# Minibinder substitutions against a bacterial DUF2218 domain

A tyrosine stood out from one helix of the target, a bacterial DUF2218 domain-containing protein, offering a broad ring for a partner to lean on. Around it lay charged side chains, a cluster of phenylalanines and an arginine-bearing C-terminal stretch. We examined how a 93-residue minibinder fitted this surface. All structures and outcomes here came from computational prediction, not measurement, and real binding may differ.

Target sequence: MPTSTAAVATDRGGRYIKQLCSHFSKKAESVYDESSGHTVFEFGEARMTATDTELRLEVSAADEPLLGRVEYVVADHLERFAARDGLTVEWRRDT

Starting binder sequence: GFSADELENRFYKLYYLFNLLMARGLSEADRKIFEYLGRLLTRENPEASRLFERILAFAENPESYSAAERAQVRRDGRRLFRILSKEYGDDFS

Predicted complex (target, then binder):
Amino acid sequence: MPTSTAAVATDRGGRYIKQLCSHFSKKAESVYDESSGHTVFEFGEARMTATDTELRLEVSAADEPLLGRVEYVVADHLERFAARDGLTVEWRRDT
Amino acid sequence: GFSADELENRFYKLYYLFNLLMARGLSEADRKIFEYLGRLLTRENPEASRLFERILAFAENPESYSAAERAQVRRDGRRLFRILSKEYGDDFS
């Protein structure tokens, strides 16, 4: 199953998880706590974890266009919510 | 032509390939798909076309680019996909 990850340097990861999951819950099953989140879209899924210094994103989907869709949706929304901080997401493909 | 759903699927495939390019580079086969999809989706927008052609040049020889030049390619990509998303992207808001 295609998977991609990103690690974003921030001390506001828990806040962003809440913002992302609250927003995604309008159209997807989405749950979160103070340091983690999980969203299940019709087209794939995203897991989010925060430490004091990092927000880790892990996305997966059934094929390449669907993975691109999850990557785009998650990165686009995080970057909008974190516009003041100038955060950008760089996706990595592990083997 | 392509339906709106087919173009949306191609937009997300192009974005997937861009992220793969920046992470690891593209195989010859993937680079040809990247070239085809990028030209298809940008042909009616001169700014998007210019941005895509710069990214494609990187894709053809990524080893020749410095860290600063790669950072510029990432900025070009963010701008390109912002332009394309208005036409082809899913508004998940």
């Amino acid at each position: 199953m295609p998977t991609s990850t990103a690690a974003v340097a921030t001390d506001r990861g828990g806040r962003y998880i809440k913002q992302l999951c609250s927003h995604f819950s309008k159209k997807a099953e989405s749950v979160y706590d103070e340091s983690s989140g999980h969203t299940v879209f019709e087209f794939g899924e995203a897991r989010m974890t925060a430490t004091d210094t990092e927000l880790r994103l892990e996305v997966s989907a059934a094929d390449e266009p669907l993975l691109g869709r999850v990557e785009y949706v998650v990165a686009d929304h995080l970057e909008r919510f974190a516009a003041r901080d100038g955060l950008t997401v760089e996706w990595r493909r592990d083997t | 032509g392509f339906s709106a759903d087919e173009l949306e699927n191609r937009f997300y495939k192009l974005y997937y390939l861009f992220n793969l390019l920046m992470a690891r580079g593209l195989s010859e086969a993937d680079r040809k798909i990247f070239e085809y999809l990028g030209r298809l989706l940008t042909r009616e927008n001169p700014e998007a076309s210019r941005l895509f052609e710069r990214i494609l040049a990187f894709a053809e020889n990524p080893e020749s680019y410095s860290a600063a030049e790669r950072a510029q390619v990432r900025r070009d990509g963010r701008r390109l996909f912002r332009i394309l998303s208005k036409e082809y992207g899913d508004d998940f808001s």

The tyrosine was target Y72, and the starting binder met it with F11, Y12 and Y15 from helix 1 and S85 from helix 4. Binder Y16 reached toward target R93, while binder F92, in the tail loop, lay against target F24, F41 and F43. A script chose the substitutions, all in the binder. Each mutant was built on, and compared with, the best design up to that point, called the baseline.

## The tail loop and the middle of helix 1

With L20T+F92Y, the complex was predicted to form more readily. Binder T20 still rested against target R93, as leucine had, and added a hydrogen bond to it. Binder Y92 kept the phenylalanine's contacts with target F24, K27, F41, F43 and V73 and its backbone hydrogen bond to H23, although one to H77 dropped out, as did the salt bridge from binder E8 to target R69. A small polar side chain plausibly suited the arginine, but neither substitution could be credited alone. Both entered the baseline.

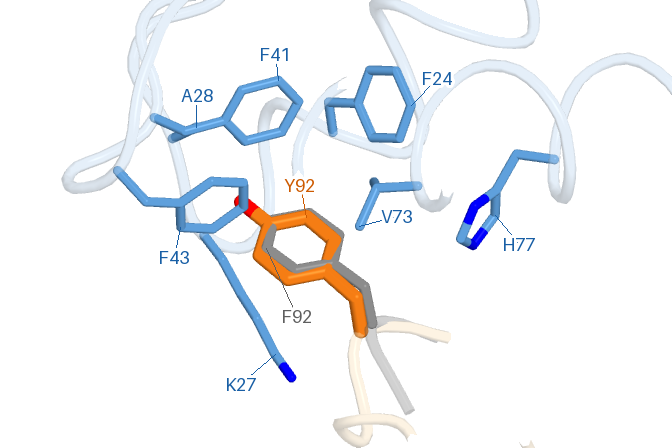
F92Y among target F24, K27, F41, F43, V73 and H77, with the old side chain in gray, the new one in orange and target residues in blue. Dashes in these pictures mark polar contacts in a single prediction; some don't hold up in repeat predictions, and the text doesn't count them.

According to the structural model, Y15T+S85Y decreased binding. Binder Y15 had spread across target G68, E71 and Y72, whereas threonine made only a hydrogen bond to the G68 backbone. On helix 4, binder Y85 touched target Y72 without the serine's hydrogen bond, and binder F11 lost contact with that ring. Poorer coverage of the target helix was a likely cause, though either substitution could have contributed. The baseline stayed.

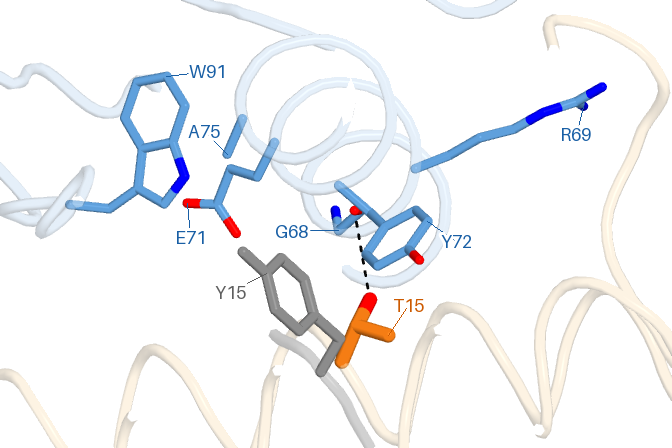
Y15T beside target G68, E71 and Y72.

Mutant Y15H had much lower predicted affinity than the baseline and was dropped. The histidine still touched target E71 and Y72, and exchanged packing on G68 for a hydrogen bond to its backbone. Glycine leaves a flat patch on a helix, which the larger, less polar tyrosine ring may have covered better. The contacts alone did not explain so large a loss.

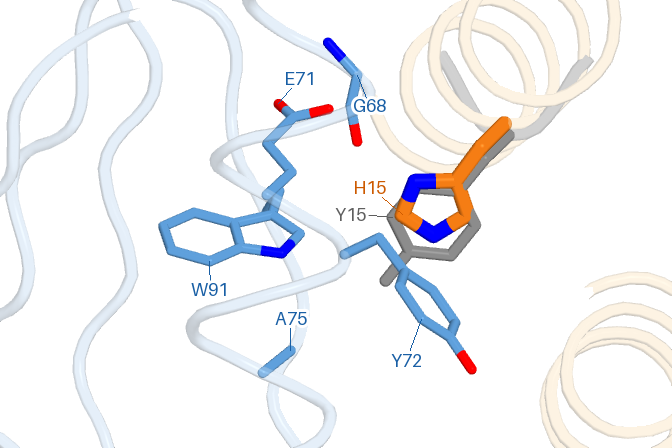
Y15H near target G68, E71, Y72 and W91.

## The target helix from P65 to Y72

N9R strengthened predicted binding. The binder's asparagine had only leaned on target P65. Arginine kept that contact and reached target D63 to form a salt bridge, while farther along helix 1, binder A23 came against target R92. A long, positive side chain seemed well matched to this spot, laying its aliphatic stem on the proline and its charged tip by the aspartate. The baseline became L20T+F92Y+N9R.

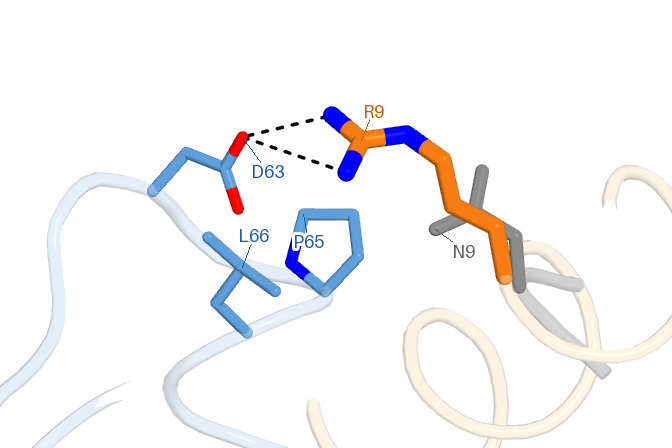
N9R beside target D63, P65 and L66.

Our calculations indicated that F11R disfavored complex formation. Binder F11 had lain against target Y72, but arginine found no lasting partner. Binder T20, A23 and R78 also lost their packing on target R93, R92 and T88, respectively. The ring-to-ring contact may therefore have helped seat the binder as a whole, and F11 was retained.

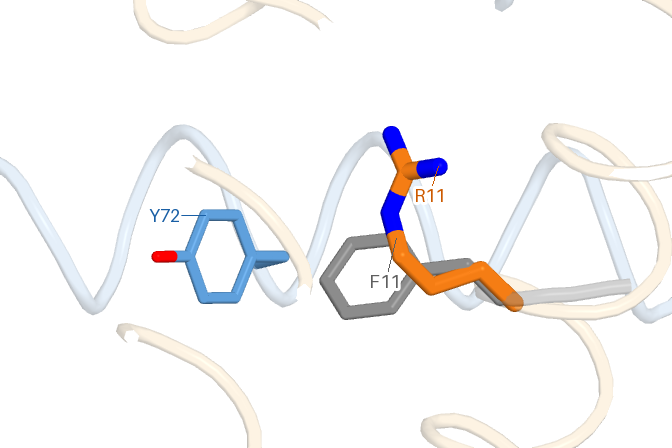
F11R next to target Y72.

With S85A, the complex was expected to form about as readily as before. The binder's alanine still touched target Y72 but lacked the hydroxyl that had hydrogen-bonded to it. That bond apparently contributed little, perhaps because water could replace it. The baseline kept its serine.

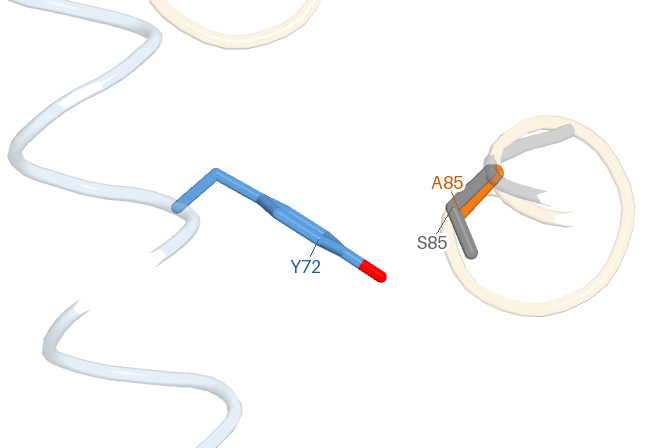
S85A next to target Y72.

In the structural model, Y12V+D90Q sharply decreased binding. Binder Y12 had spanned target P65, G68, R69 and Y72, and binder D90 had formed a salt bridge with R69. The mutant could not be placed reliably on the target, so its contacts were unknown. Valine is short and glutamine uncharged, and losing the ring, the charge or both could have been responsible. Neither substitution was kept.

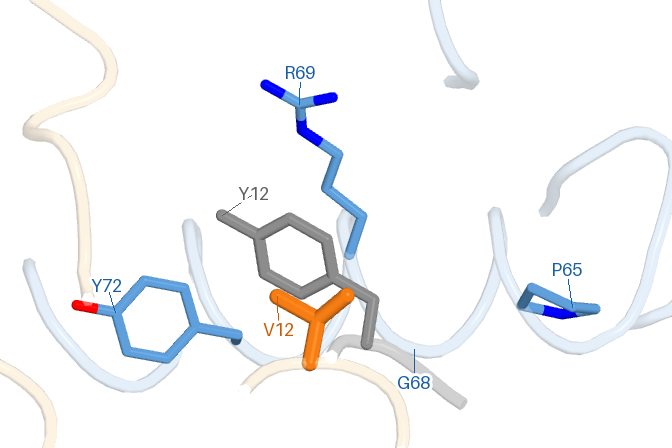
Y12V with target P65, G68, R69 and Y72.

## Helix 1 between target E64 and R93

Predicted affinity for Y16E was far below that of the baseline. Binder Y16 had packed against target E64, L67 and R93 and made a hydrogen bond to the R93 backbone. Glutamate kept only packing on R93. The salt bridges from binder R9 to target D63 and from binder K13 to target E64 also broke, and binder Y12 left target P65. A negative charge near target E64 and E71 was probably unwelcome, on top of the missing ring. The mutant was set aside.

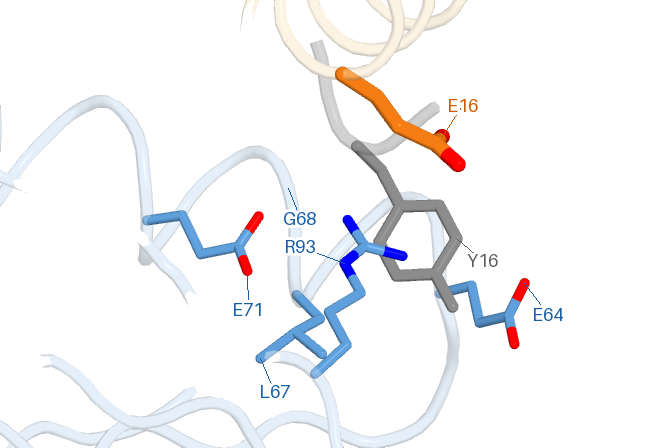
Y16E among target E64, L67, E71 and R93.

Y16N greatly weakened predicted binding and was likewise discarded. The neutral asparagine touched target E64, kept the backbone hydrogen bond with R93 and added a hydrogen bond to E71. However, it no longer packed on target L67 or R93, and binder Y12 again slipped off target P65. Charge repulsion thus could not be the whole explanation at binder position 16. We inferred that the site needed the bulk of a ring, for which polar bonds were a poor exchange.

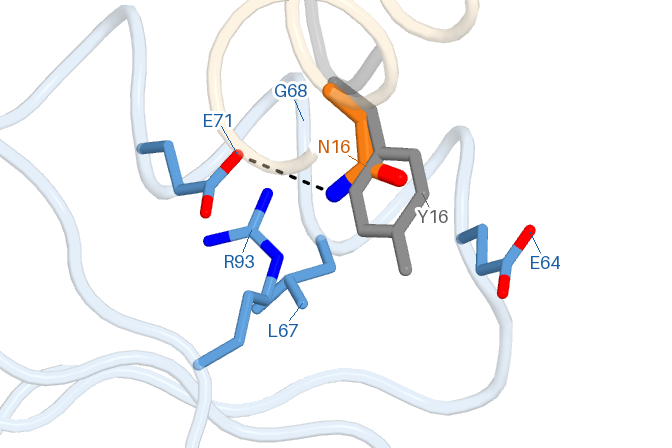
Y16N among target E64, L67, E71 and R93.

The calculations showed Y12M+Y16K to strongly disfavor complex formation. No dependable arrangement of the two proteins emerged, so no new contacts could be read. Both binder tyrosines, which together had covered much of the target from E64 to Y72, had been replaced by flexible chains. The result was consistent with a need for broad, rigid side chains, without showing which loss mattered more. The baseline was unchanged.

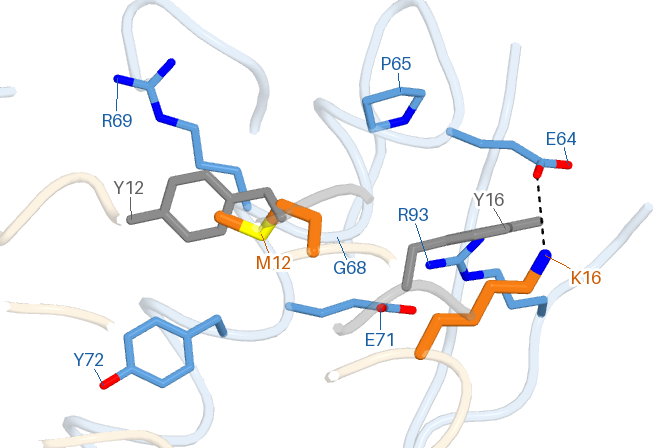
Y12M+Y16K with target E64, P65, G68, R69, Y72 and R93.

With A23G, the complex was predicted to form roughly as readily as the baseline's. The methyl group of binder A23 had touched target R92 and R93, and glycine made no persistent contact. Binder T20 and R24 also stopped packing on target R93, and binder F11 on target Y72. These light contacts seemed dispensable, which also suggested that the cost of F11R involved more than a lost touch on Y72. Alanine stayed.

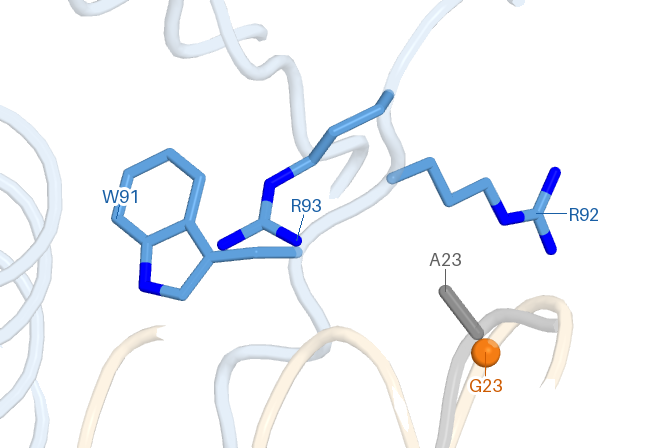
A23G near target W91, R92 and R93.

## Aromatic residues of helix 4, helix 1 and the tail

According to the model, F81L markedly decreased binding. Binder F81, on helix 4, had only grazed target Y72, and leucine made no regular contact with the target. In the tail, binder D91 traded its backbone hydrogen bond with target K27 for a salt bridge to target R80. These small changes did not account for the size of the effect. The phenylalanine may have supported the binder's own packing and so positioned the tail. It remained in the baseline.

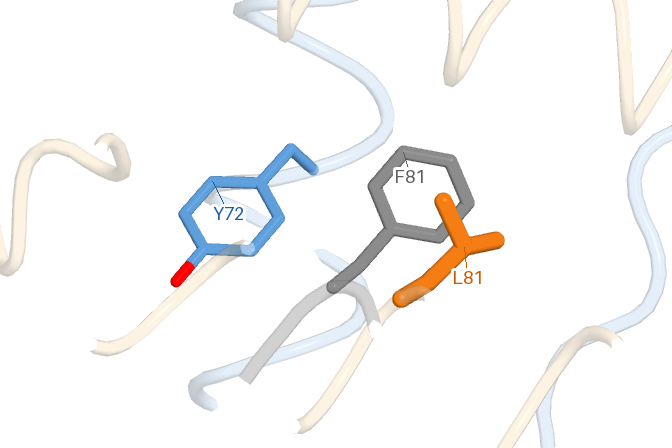
F81L near target Y72.

The mutant R9N+Y12Q had far lower computed affinity than the baseline. Returning binder position 9 to asparagine removed the salt bridge to target D63 and left only a faint contact with P65. Binder Q12 reached target P65 and R69 but not G68 or Y72, both of which tyrosine had covered. The reversal undid an earlier gain, and the missing ring probably added to the loss. Neither substitution went forward.

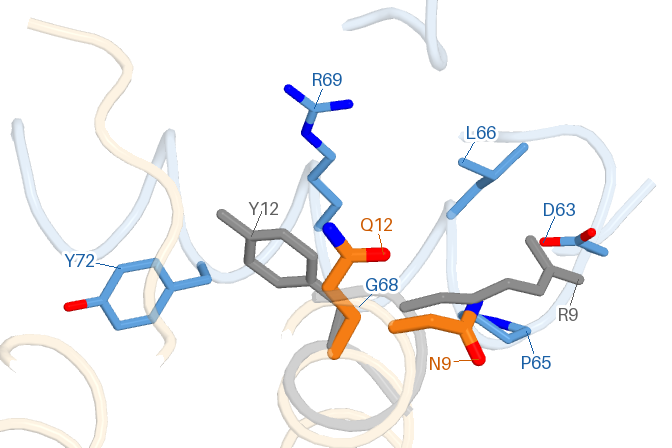
R9N+Y12Q with target D63, P65, G68, R69 and Y72.

Y16P+Y92T severely weakened modelled binding. Binder P16 touched target G68 and R93 but lost E64, L67 and the backbone hydrogen bond; proline also tends to distort a helix. Binder T92 kept just a backbone hydrogen bond with target H23, giving up all the tyrosine's packing on F24, K27, F41, F43 and V73. Leaving that largely nonpolar pocket empty was probably costly, but its share could not be separated from the proline's. Both tyrosines were retained.

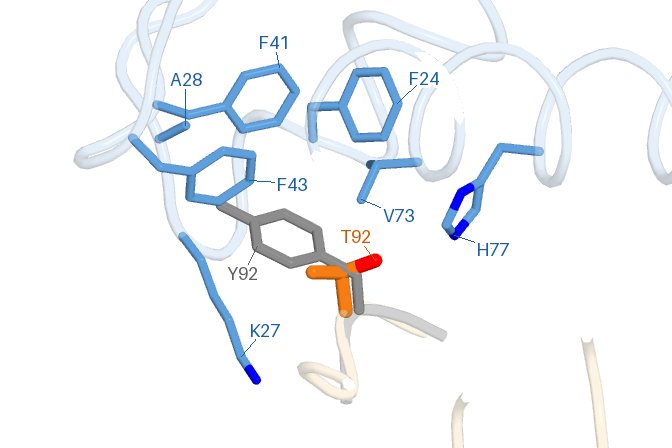
Y92T with target F24, K27, F41, F43, V73 and H77.

## Charged residues around the rim

Our calculations indicated that N61D+R74A was about neutral toward complex formation. Binder position 61, in a loop, stayed clear of the target with either side chain. On helix 4, alanine gave up the packing and salt bridge that binder R74 had made with target E90. Exposed ion pairs often gain little over contact with water, and this one appeared expendable. The baseline did not change.

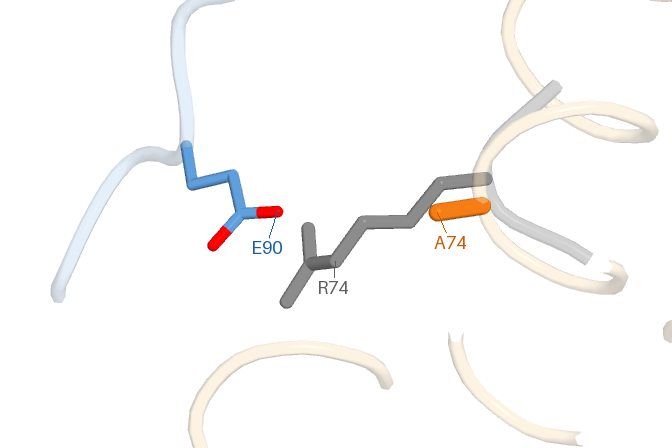
R74A near target E90.

With R82L, the complex was expected to form about as readily. Binder R82 had paired with target D76 while sitting near the like charge of target R80, and leucine engaged neither. The lost attraction and the relieved repulsion may have cancelled, or both may have been weak. The arginine stayed.

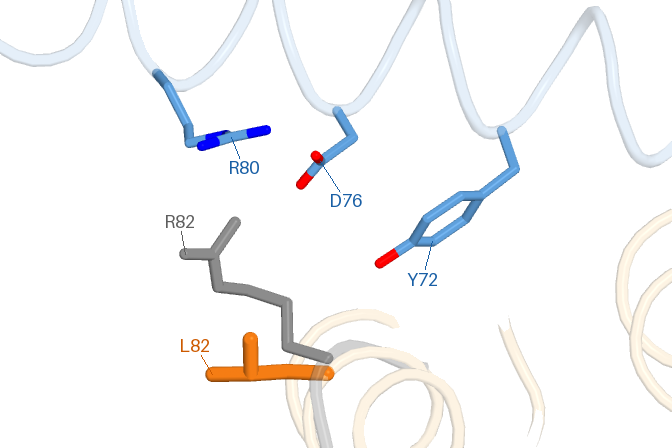
R82L near target Y72, D76 and R80.

The structural model had R9W+R74H decreasing binding. Binder W9 and H74 still lay against target P65 and E90, respectively, but the salt bridges to D63 and E90 were both gone. Because removing binder R74 had been tolerated in N61D+R74A, position 9 was the likelier source of the loss. There, a large ring seemed no replacement for a positive charge. The pair was not adopted.

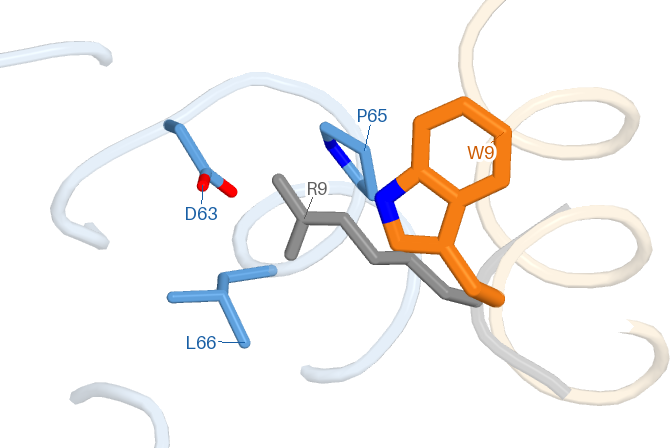
R9W beside target D63, P65 and L66.

For R24I+R74K, predicted affinity was similar to the baseline's. In the loop after helix 1, binder I24 kept the arginine's packing on target R93 but lost its hydrogen bond to the backbone of target T95. Binder K74 preserved both packing and salt bridge with target E90. The bond to the target's terminal residue was presumably of little value. Neither substitution was carried forward.

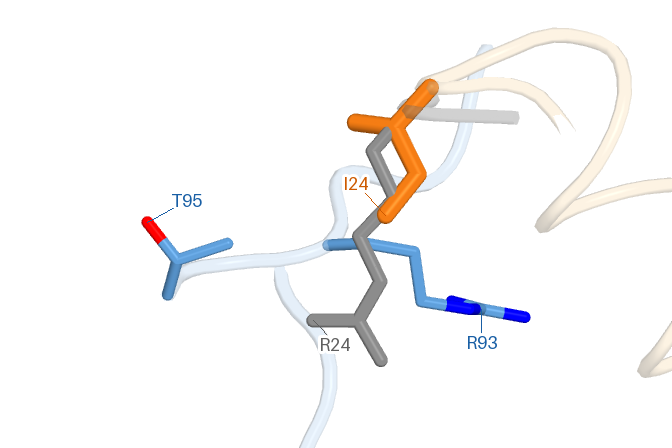
R24I near target R93 and T95.

E8R+S64A left predicted binding essentially unchanged. Binder E8 had regained its salt bridge with target R69 in this baseline, whereas arginine made no stable contact. Binder position 64, in a loop, was away from the interface before and after. Tolerance of the charge reversal suggested that this ion pair was minor, perhaps because binder D90 also paired with target R69. The baseline stood.

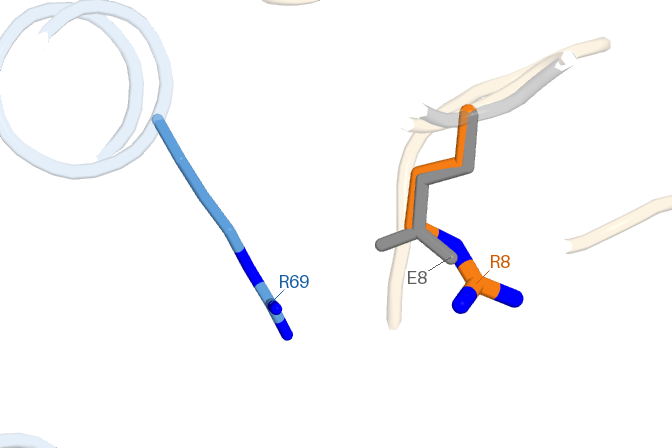
E8R near target R69.

## The interface as a whole

The best design carried N9R+L20T+F92Y. It was predicted to bind far better than the starting binder, and its interface was modelled with confidence.

Final binder sequence: GFSADELERRFYKLYYLFNTLMARGLSEADRKIFEYLGRLLTRENPEASRLFERILAFAENPESYSAAERAQVRRDGRRLFRILSKEYGDDYS

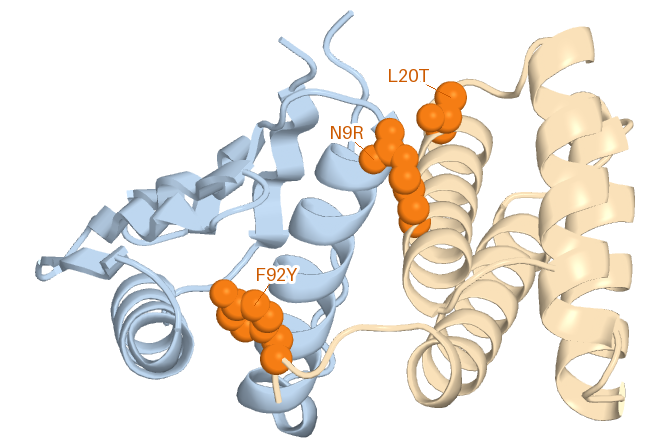
The final complex, with the target in pale blue, the binder in pale orange and the side chains that differ from the start as orange spheres.

The predictions favored a row of aromatic rings on binder helix 1, covering the target helix from E64 to Y72 and reaching R93. Single substitutions supported phenylalanine at binder position 11 and, most strongly, tyrosine at 15 and 16. Tyrosine at 12 and an aromatic ring at 92, in the pocket formed by target F24, F41 and F43, also looked important, though they were changed only in pairs. Binder F81 was favored despite its minimal contact with the target.

Among polar residues, the predictions favored arginine at binder position 9, next to target D63, and threonine at 20, beside target R93, the latter only as part of L20T+F92Y. Binder positions 8, 23, 24, 74, 82 and 85 tolerated the loss of their contacts or hydrogen bonds. The changes to avoid, on these calculations, were removing the positive charge at 9, shrinking F81, and replacing the interface rings with smaller, flexible or charged side chains, even where the replacement offered a new hydrogen bond.